# Reading an antibody interface on Hfq, edit by edit

Our target is Hfq, an RNA chaperone from Paraburkholderia, and our binder is an antibody Fv. The site combines one face of a helix, the loop that follows it, and neighbouring strands and loops.

Target sequence: MATAVDEAQTCYLAELVSERKTIWVFLMNGIRLVGTVTSFDQYVIALQSIEGPQVIYKRAISTISEPFVRYETQADDRKTSRRRRARLTG

Starting design: VH: EVQLVQSGAEVKKPGASVKVSCKASGFTLLDYAIHWVRQRPGQGLEWIGWIQAELGRTMFDPKFQGKARITVDASISTAYLELSRLRSDDTAVYYCSRSGLQYWGQGTLVTVSS VL: AVVMTQTPLSLPVTLGQPASISCKSSQSLLSPGGYTLLNWFQQRPGQSPKRLIYLLSRRSSGVPDRFSGSGSGTDFTLKISRVEAEDLGVYYCWQNQYNPDTFGQGTKLEIK

Modelled complex:
């Protein structure tokens, strides 16, 4: 049994809940969902999107992706969220 | 380097409003929630609320509902806390923090006195 | 709302000795997913709060290993194995598991 892998997944998802970080969830069928993780258990993730809450079975998820941070390349931001993103420079 | 830089101290009369700013750098504001926390003189930390910048959703402690507004202007990477109908017991240092509360602004003293 | 109750509110200490601070929640913070979003903060005089512990027991970057967090369900503890002068200040627990987020009332760590 891969207990260390299970603990790492739980820690990662719990940090996403705590951070309320915007993420992209790619389902196995290629559909992309965007939102924040509000809670999870062994089988599901609760995702809050603009359109409302969704419950996603973990087995249906291909990839969870966090948005890219854009540094110092403000004119070339076509790879990230298209709206409401601010350009940030340190 | 993640930074949160807040606007300067404010002195207000009872009944007025105040708007405190929190400028973010070193991260994309829209990707996180921004929290506001206050600390009255000699007192503990009080959580006010957060805004999820991308989703535009807010959450408040019930005692601040209708008293506080939290907004963002993503074009300038800035979150705001607006407090209305100020009373003398709203005198406090107001902090902004990124969700998880790992990174904090320096605090803004708001003094409400007649 | 989840009420967080800290004890003691004031903790006189001798430098070099251990210290322990308790935080109790009015309802269990153990989620069905097996995680607990219980956090500890230190505030030195005149400074912004600093996060020490998150996810119940994980130390934030740069936090000395003399700080440890533990607990279960409704009972949580922050331990300092050997108190140093720089540890003096006020300590808060904070839960961000259930809305609204709530702080404990604080524990002032001071020289005996």
């Amino acid at each position: 049994m891969a207990t260390a892998v299970d603990e790492a997944q739980t820690c990662y998802l719990a940090e996403l809940v705590s951070e309320r970080k915007t993420i992209w969830v790619f389902l196995m069928n290629g559909i992309r969902l965007v939102g924040t993780v509000t809670s999870f258990d062994q089988y599901v993730i609760a995702l809050q999107s603009i359109e409302g809450p969704q419950v996603i079975y973990k087995r249906a998820i291909s990839t969870i992706s966090e948005p890219f941070v854009r540094y110092e390349t403000q004119a070339d931001d076509r790879k990230t969220s298209r709206r409401r993103r601010a350009r940030l420079t340190g | 380097e993640v930074q949160l830089v807040q606007s300067g101290a404010e002195v207000k009369k009872p009944g007025a409003s105040v708007k405190v700013s929190c400028k973010a750098s070193g991260f994309t504001l829209l990707d996180y929630a921004i929290h506001w926390v206050r600390q009255r003189p000699g007192q503990g930390l009080e959580w006010i609320g957060w805004i999820q910048a991308e989703l535009g959703r807010t959450m408040f402690d019930p005692k601040f509902q209708g008293k506080a507004r939290i907004t963002v202007d993503a074009s300038i990477s800035t979150a705001y806390l607006e407090l209305s109908r100020l009373r003398s017991d709203d005198t406090a240092v107001y902090y902004c923090s990124r969700s998880g509360l790992q990174y904090w602004g320096q605090g803004t003293l708001v003094t409400v006195s007649s | 709302a989840v009420v967080m109750t800290q004890t003691p509110l004031s903790l006189p200490v001798t430098l070099g000795q251990p210290a322990s601070i308790s935080c109790k929640s009015s309802q269990s913070l153990l989620s069905p997913g097996g995680y607990t979003l219980l956090n500890w903060f230190q505030q030195r005089p005149g400074q912004s709060p600093k996060r020490l512990i998150y996810l119940l027991s994980r130390r934030s970057s740069g936090v000395p290993d003399r700080f440890s967090g533990s607990g279960s369900g409704t009972d949580f503890t922050l331990k300092i194995s050997r108190v140093e002068a720089e540890d003096l200040g006020v300590y808060y627990c904070w839960q961000n598991q259930y809305n609204p987020d709530t702080f404990g009332q604080g524990t002032k760590l001071e020289i005996k």

Every structure we discuss, and every rise, fall or tie in binding, is a computed estimate rather than a measurement. Numbering runs sequentially along each chain. Binder residues are marked heavy or light, and all others belong to Hfq.

At the outset, the light chain lies along the helix, from Cys11 to Ser18, and reaches Phe40. The heavy chain covers Glu19 to Thr22 and the strands nearby. We compare each variant with the template, the best design so far.

## Heavy p.Gly26Val + p.Tyr32Asp, light p.Gly33His + p.Leu55Arg

Predicted binding after these edits is far worse than the template's, with no reliable pose. In the template, heavy Tyr32 hydrogen-bonds to Lys21, light Gly33 pairs with the Phe40 backbone, and light Leu55 rests against Ala14. Changing any of them could be responsible.

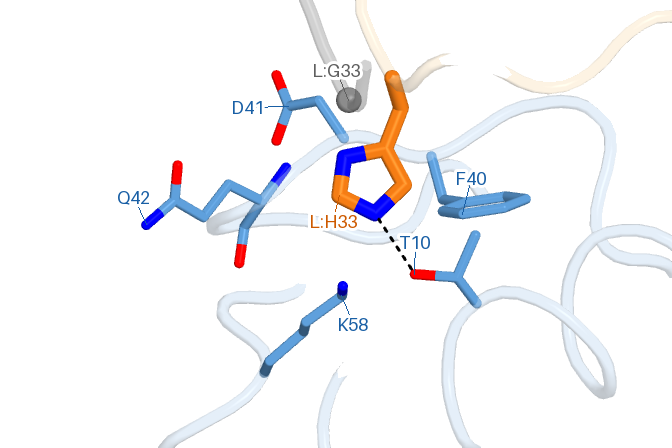
Light p.Gly33His near Phe40, Asp41 and Gln42, with the old side chain gray, the new one orange and target residues blue. The close-ups each come from a single predicted structure, whose polar contacts are dashed; some don't hold up in repeat predictions, and the text doesn't count them.

## Heavy p.Phe27Asp + p.Gly100Ala

What happens to predicted binding is that it goes up. Heavy Gly100 only grazes Ser18 and Glu19, whereas alanine settles against both. The binder repositions, giving up hydrogen bonds to Glu19, Lys21 and Thr22 while light Asn96 gains one to the Ser18 backbone. Heavy position 27 makes no steady contact either way, so the added methyl is the likelier cause. This variant becomes the template.

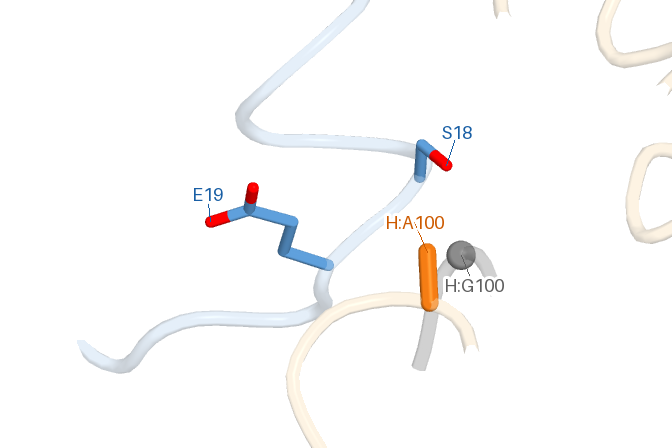
Heavy p.Gly100Ala beside Ser18 and Glu19.

## Heavy p.Leu30Lys + p.Ala100Asp, light p.Tyr35Pro + p.Leu37Asn

The predicted outcome, against our new template, is a large loss, and no dependable pose emerges. Heavy Asp100 would put an acid beside Glu19. The light edits replace side chains that cover Ala14, Phe40, Val17 and Ser18, so we have several suspects.

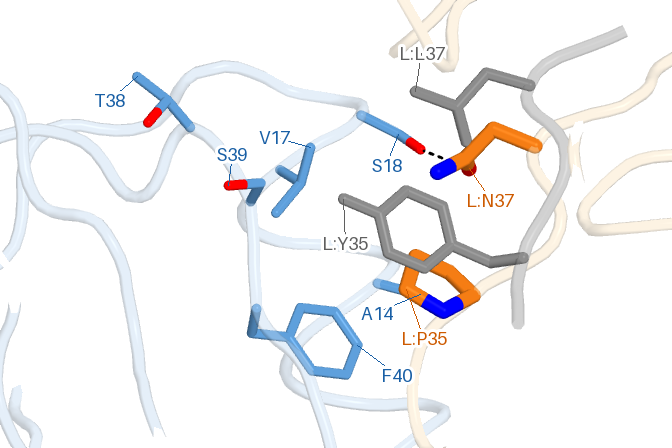
Light p.Tyr35Pro + p.Leu37Asn with Ala14, Val17, Ser18 and Phe40.

## Heavy p.Asp31Ser, light p.Leu37Met

This variant is expected to bind less well than the template. Heavy Ser31 keeps the backbone hydrogen bond to Thr22, which needs no particular side chain, but lets go of Pro67. Light Met37 meets Val17 and Ser18 as leucine does, perhaps paying for its greater flexibility.

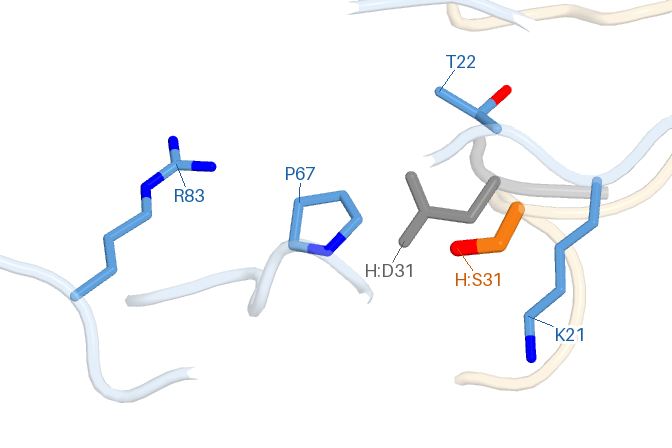
Heavy p.Asp31Ser near Thr22 and Pro67.

## Heavy p.Ser99Arg, light p.Gly33Arg

Here modelled binding goes down, even though heavy Arg99 forms a salt bridge with Glu19. Light Arg33 trades glycine's backbone bond to Phe40 for contact with Phe40, Asp41 and Gln42, and comes close to Lys58. That repulsion may contribute, as may a change in pose that takes heavy Gln52 off Thr36.

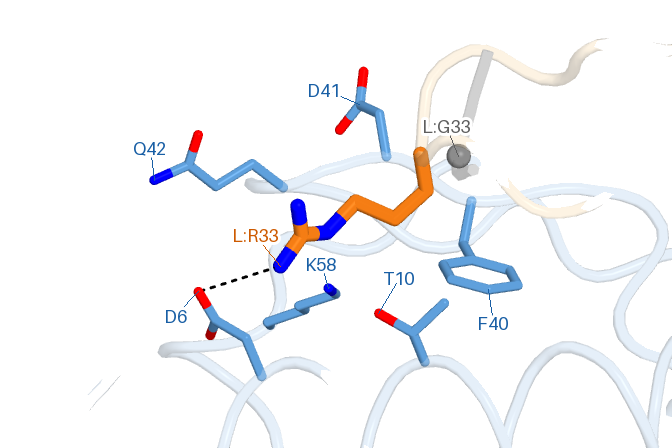
Light p.Gly33Arg among Phe40, Asp41, Gln42 and Lys58.

## Heavy p.Glu54Asp + p.Ala100Pro

The computed result is a loss. Heavy Asp54 adds a hydrogen bond to Thr22, and heavy Pro100 retains alanine's contacts with Ser18 and Glu19. The contacts don't explain the decline, though proline might constrain the loop awkwardly.

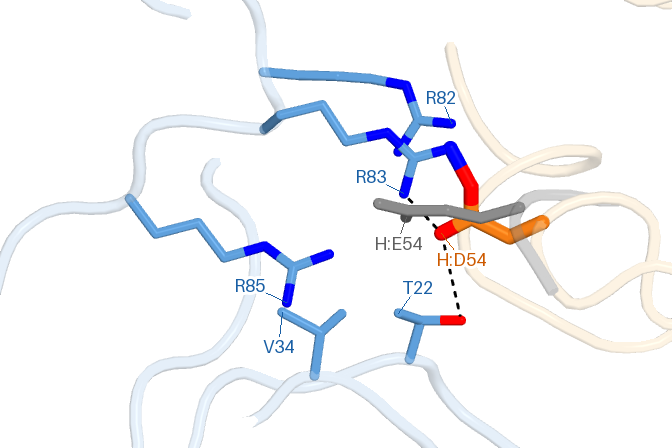
Heavy p.Glu54Asp near Thr22 and Val34.

## Light p.Tyr35Leu + p.Tyr54Trp

Predicted binding is worse than the template's. Both new side chains reach further: light Leu35 adds Val17, and light Trp54 extends from Glu15 to Ser18 and Glu19. But the binder moves, separating light Leu37 from Val17 and heavy Gln52 from Thr36. Local gains seem to cost fit elsewhere.

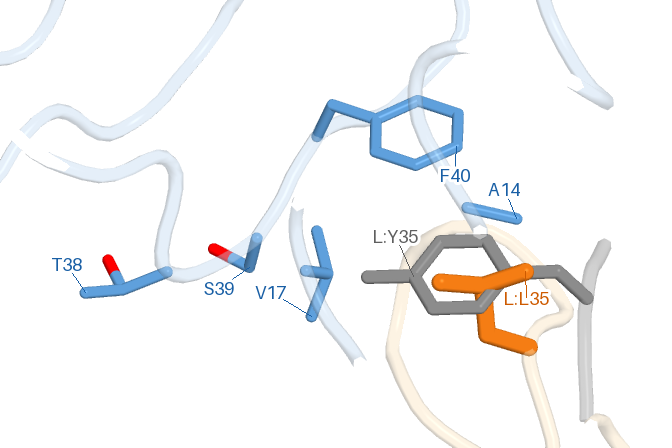
Light p.Tyr35Leu with Ala14, Val17 and Phe40.

## Heavy p.Asp31Gln, light p.Leu37Asn

With this pair, expected binding falls. Heavy Gln31 preserves the Thr22 and Pro67 contacts, while light Asn37 keeps Ser18 but loses Val17. A polar amide is plausibly a poor partner for valine, although removing the heavy-chain charge could also matter.

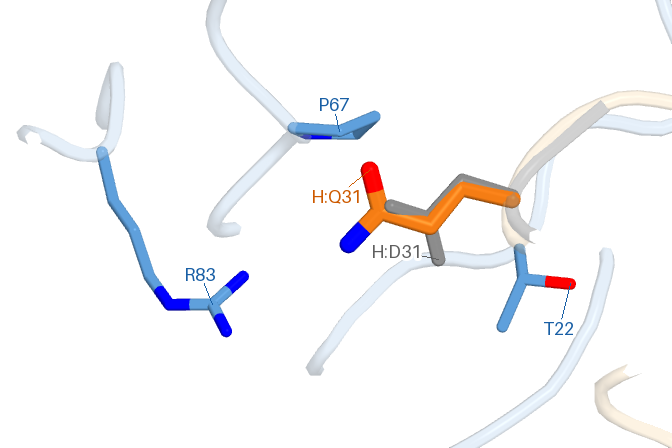
Heavy p.Asp31Gln near Thr22 and Pro67.

## Heavy p.Asp31His + p.Tyr32Val, light p.Tyr35Ile + p.Leu55Phe

Relative to the template, the prediction is a loss. Heavy His31 keeps its partners, heavy Val32 adds Glu19, and light Phe55 adds Cys11. Light Ile35, however, exchanges Phe40 for Thr10. As the binder reorients, light Leu37 leaves Val17, light Tyr54 leaves Glu15 and heavy Ala100 leaves Glu19, suggesting a poorer seat on the helix.

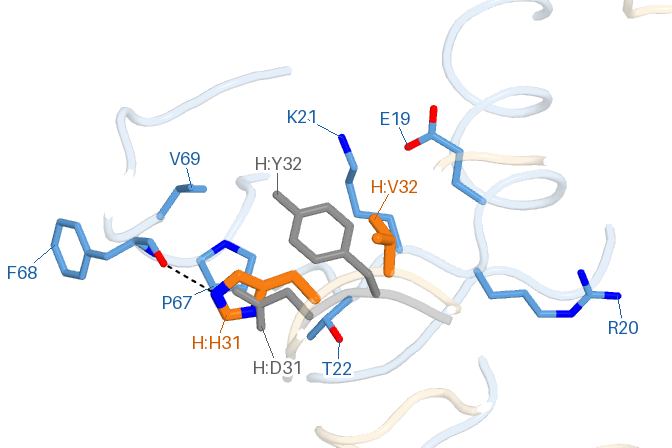
Heavy p.Asp31His + p.Tyr32Val with Glu19, Lys21, Thr22 and Pro67.

## Heavy p.Gln102Glu, light p.Thr36Ser

Modelled binding is on par with the template's, which we keep. Heavy Gln102 only skims Glu19, and glutamate brings a like charge near it without evident net cost. Light position 36 has no steady contact before or after.

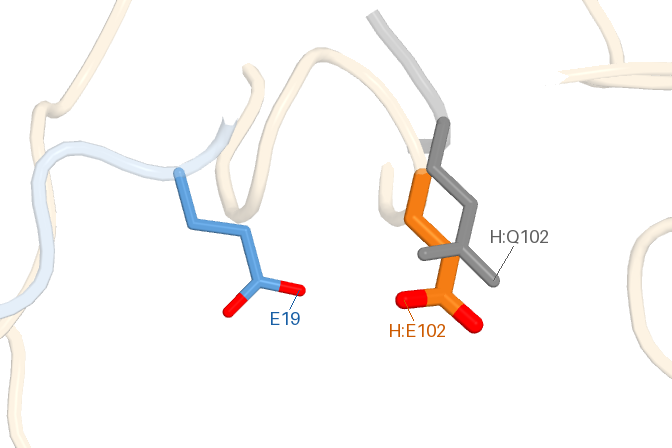
Heavy p.Gln102Glu beside Glu19.

## Heavy p.Asp31Thr, light p.Tyr35Ser

This time predicted binding drops. Heavy Thr31 holds the Thr22 backbone but loses Pro67, and light Ser35 scarcely reaches Ala14 and Phe40. Serine is probably too small to cover that hydrophobic patch. The pose also moves, and heavy Gln52 leaves Thr36.

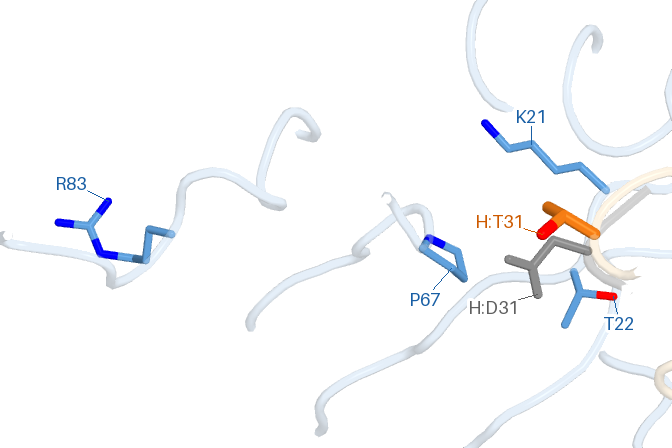
Heavy p.Asp31Thr near Thr22 and Pro67.

## Heavy p.Gln52Leu + p.Arg57Gly, light p.Tyr35Phe + p.Leu55Phe

The computed outcome is a large loss. Heavy Leu52 still touches Thr36 but cannot replace glutamine's hydrogen bond to Thr22, and heavy Gly57 abandons Gln48. The light phenylalanines add Val17 and Cys11, while light Tyr54 comes off Glu15. Extra nonpolar contact apparently cannot offset these losses.

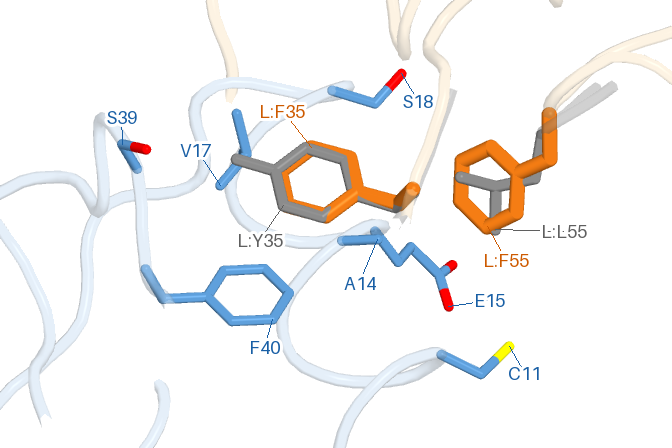
Light p.Tyr35Phe + p.Leu55Phe with Cys11, Ala14, Glu15, Val17 and Phe40.

## Heavy p.Ser99Tyr, light p.Tyr54Lys

We expect about the same binding as the template's, so the template stays. Light Lys54 turns tyrosine's contact with Glu15 into a salt bridge. Heavy Tyr99 reaches Tyr71, where serine only brushes Glu19. Either both edits are tolerated or their effects cancel.

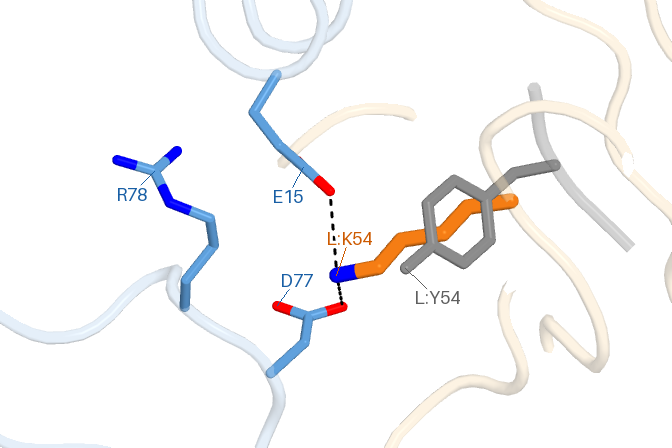
Light p.Tyr54Lys beside Glu15.

## Light p.Tyr35Arg + p.Arg58Lys

Predicted binding goes down sharply. Light Arg35 still meets Ala14 and Phe40, and light Lys58 still meets Cys11, but the binder shifts and heavy Gln52 loses Thr36. The contacts alone don't explain so large a fall. Placing a charge on a hydrophobic patch is one plausible cost.

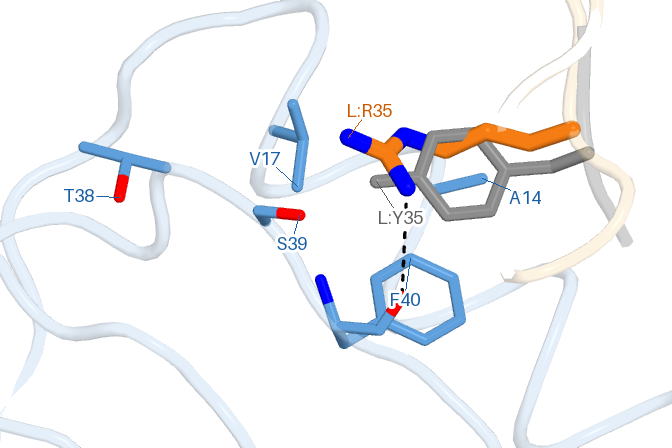
Light p.Tyr35Arg with Ala14, Val17 and Phe40.

## Heavy p.Leu55Arg, light p.Arg58Glu

In the model, this pair is a loss. Heavy Leu55 lies across Gly35, Thr36 and Ser49. Arginine instead hydrogen-bonds to the Ser49 backbone and touches Ile50, leaving the first two behind. Light Glu58 loses Cys11, and its charge probably suits a helix bearing Glu15 poorly.

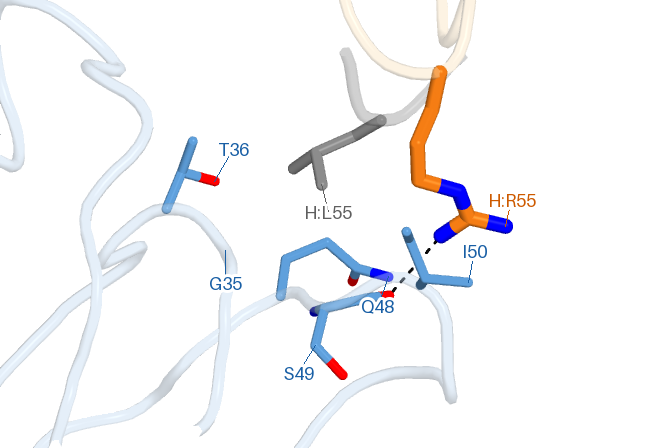
Heavy p.Leu55Arg with Gly35, Thr36, Ser49 and Ile50.

## Heavy p.Asp27Phe + p.Leu55Ile + p.Ser99Gly, light p.Pro32Ser

Predicted binding is better than the template's. Heavy Ile55 keeps leucine's partners and adds Gln48, so its branched shape may suit these strands. Heavy Gly99 and light Ser32 only graze the target, and the restored heavy Phe27 makes no steady contact. Heavy Leu30 and Tyr32 regain hydrogen bonds to Thr22 and Lys21, while light Gly33 loses its bond to Phe40. We cannot credit any single edit, and all four enter the template.

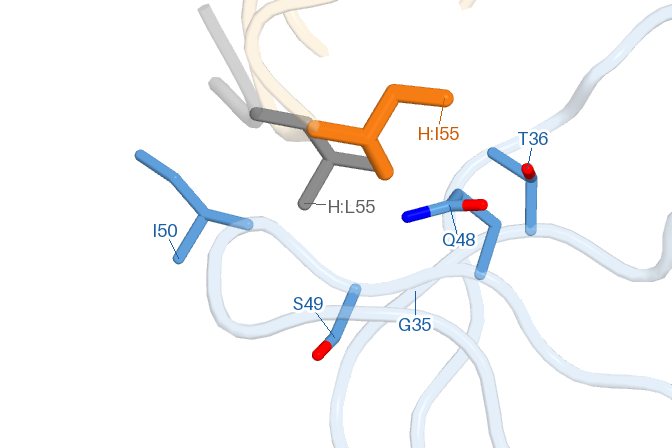
Heavy p.Leu55Ile with Gly35, Thr36, Gln48 and Ser49.

## Heavy p.Ala100Tyr, light p.Ser32Arg + p.Tyr35Asn + p.Tyr54Glu

Expected binding falls steeply, and we get no trustworthy pose. In the template, heavy Ala100 sits against Ser18 with its backbone bonded to Glu19, so tyrosine may not fit. Light Glu54 would face Glu15, and light Asn35 removes the ring covering Ala14 and Phe40.

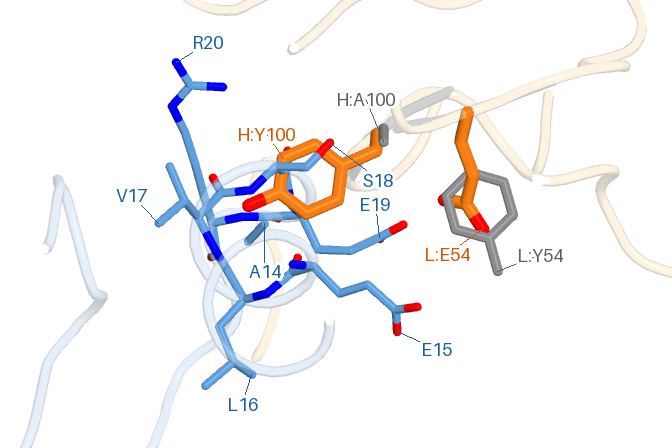
Heavy p.Ala100Tyr and light p.Tyr54Glu, laid onto the template's pose, with Glu15, Ser18 and Glu19.

## Heavy p.Ala33Gln, light p.Asn99Asp

The predicted outcome is a loss. Heavy Gln33 touches Arg20 as alanine does, but the binder moves: heavy Trp50 and Gln52 lose Arg20, and heavy Leu30 loses Thr22. Glutamine may crowd this spot. Light Asp99 gives up asparagine's faint contact with Arg20, and new light-chain bonds to Phe40 do not compensate.

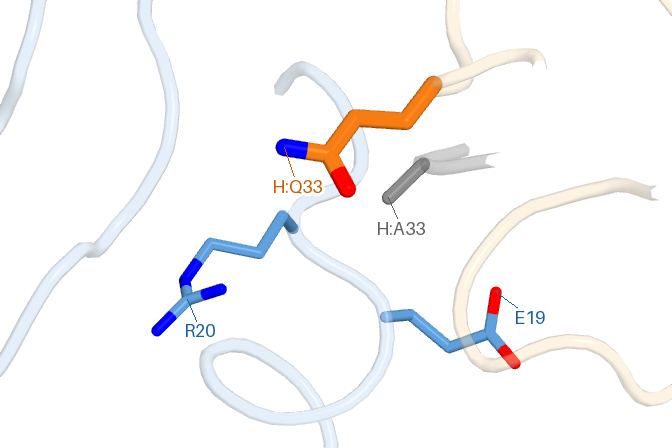
Heavy p.Ala33Gln with Glu19 and Arg20.

## What Hfq asks of a binder

The best design carries heavy p.Leu55Ile + p.Ser99Gly + p.Gly100Ala and light p.Pro32Ser. It is predicted to bind far better than the start, with a confidently modelled interface.

Final design: VH: EVQLVQSGAEVKKPGASVKVSCKASGFTLLDYAIHWVRQRPGQGLEWIGWIQAEIGRTMFDPKFQGKARITVDASISTAYLELSRLRSDDTAVYYCSRGALQYWGQGTLVTVSS VL: AVVMTQTPLSLPVTLGQPASISCKSSQSLLSSGGYTLLNWFQQRPGQSPKRLIYLLSRRSSGVPDRFSGSGSGTDFTLKISRVEAEDLGVYYCWQNQYNPDTFGQGTKLEIK

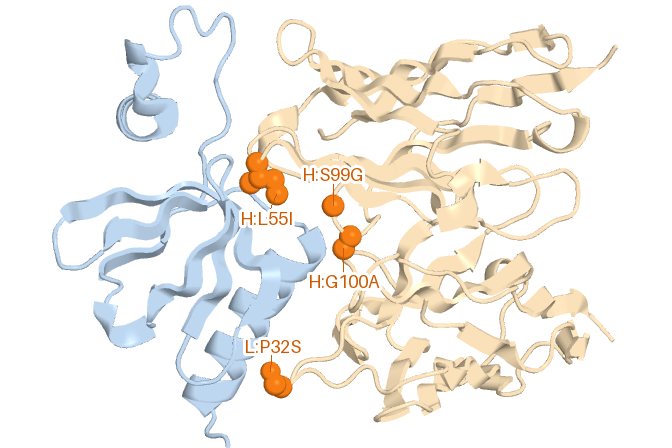
The final complex, with Hfq pale blue, the binder pale orange and side chains that differ from the start as orange spheres.

Because edits arrive in groups, these preferences are inferences. Along the helix, the predictions favor tyrosine at light 35 over Ala14 and Phe40, since every variant replacing it fares worse. They also favor leucines at light 37 and 55, against Val17 and Ala14, and a small alanine at heavy 100 beside Ser18, which light Asn96 hydrogen-bonds.

Around the loop, they favor a small heavy Ala33 with Trp50 against Arg20, and hydrogen bonds from heavy Tyr32 to Lys21 and from heavy Gln52 to Thr22. Heavy Asp31 holds Thr22 and Pro67. On the strands, they favor an aliphatic side chain such as isoleucine at heavy 55, with heavy Arg57 beside Gln48. Complementary charges complete the final model: light Arg58 with Glu15, light Arg51 with Glu19, and light Asp101 with Arg20.

The predictions argue against bulk at heavy 33 and 100, charged or small polar residues on the hydrophobic patches, and acids directly facing Glu15 or Glu19. A new contact seems worth little if it unseats the rest of the interface.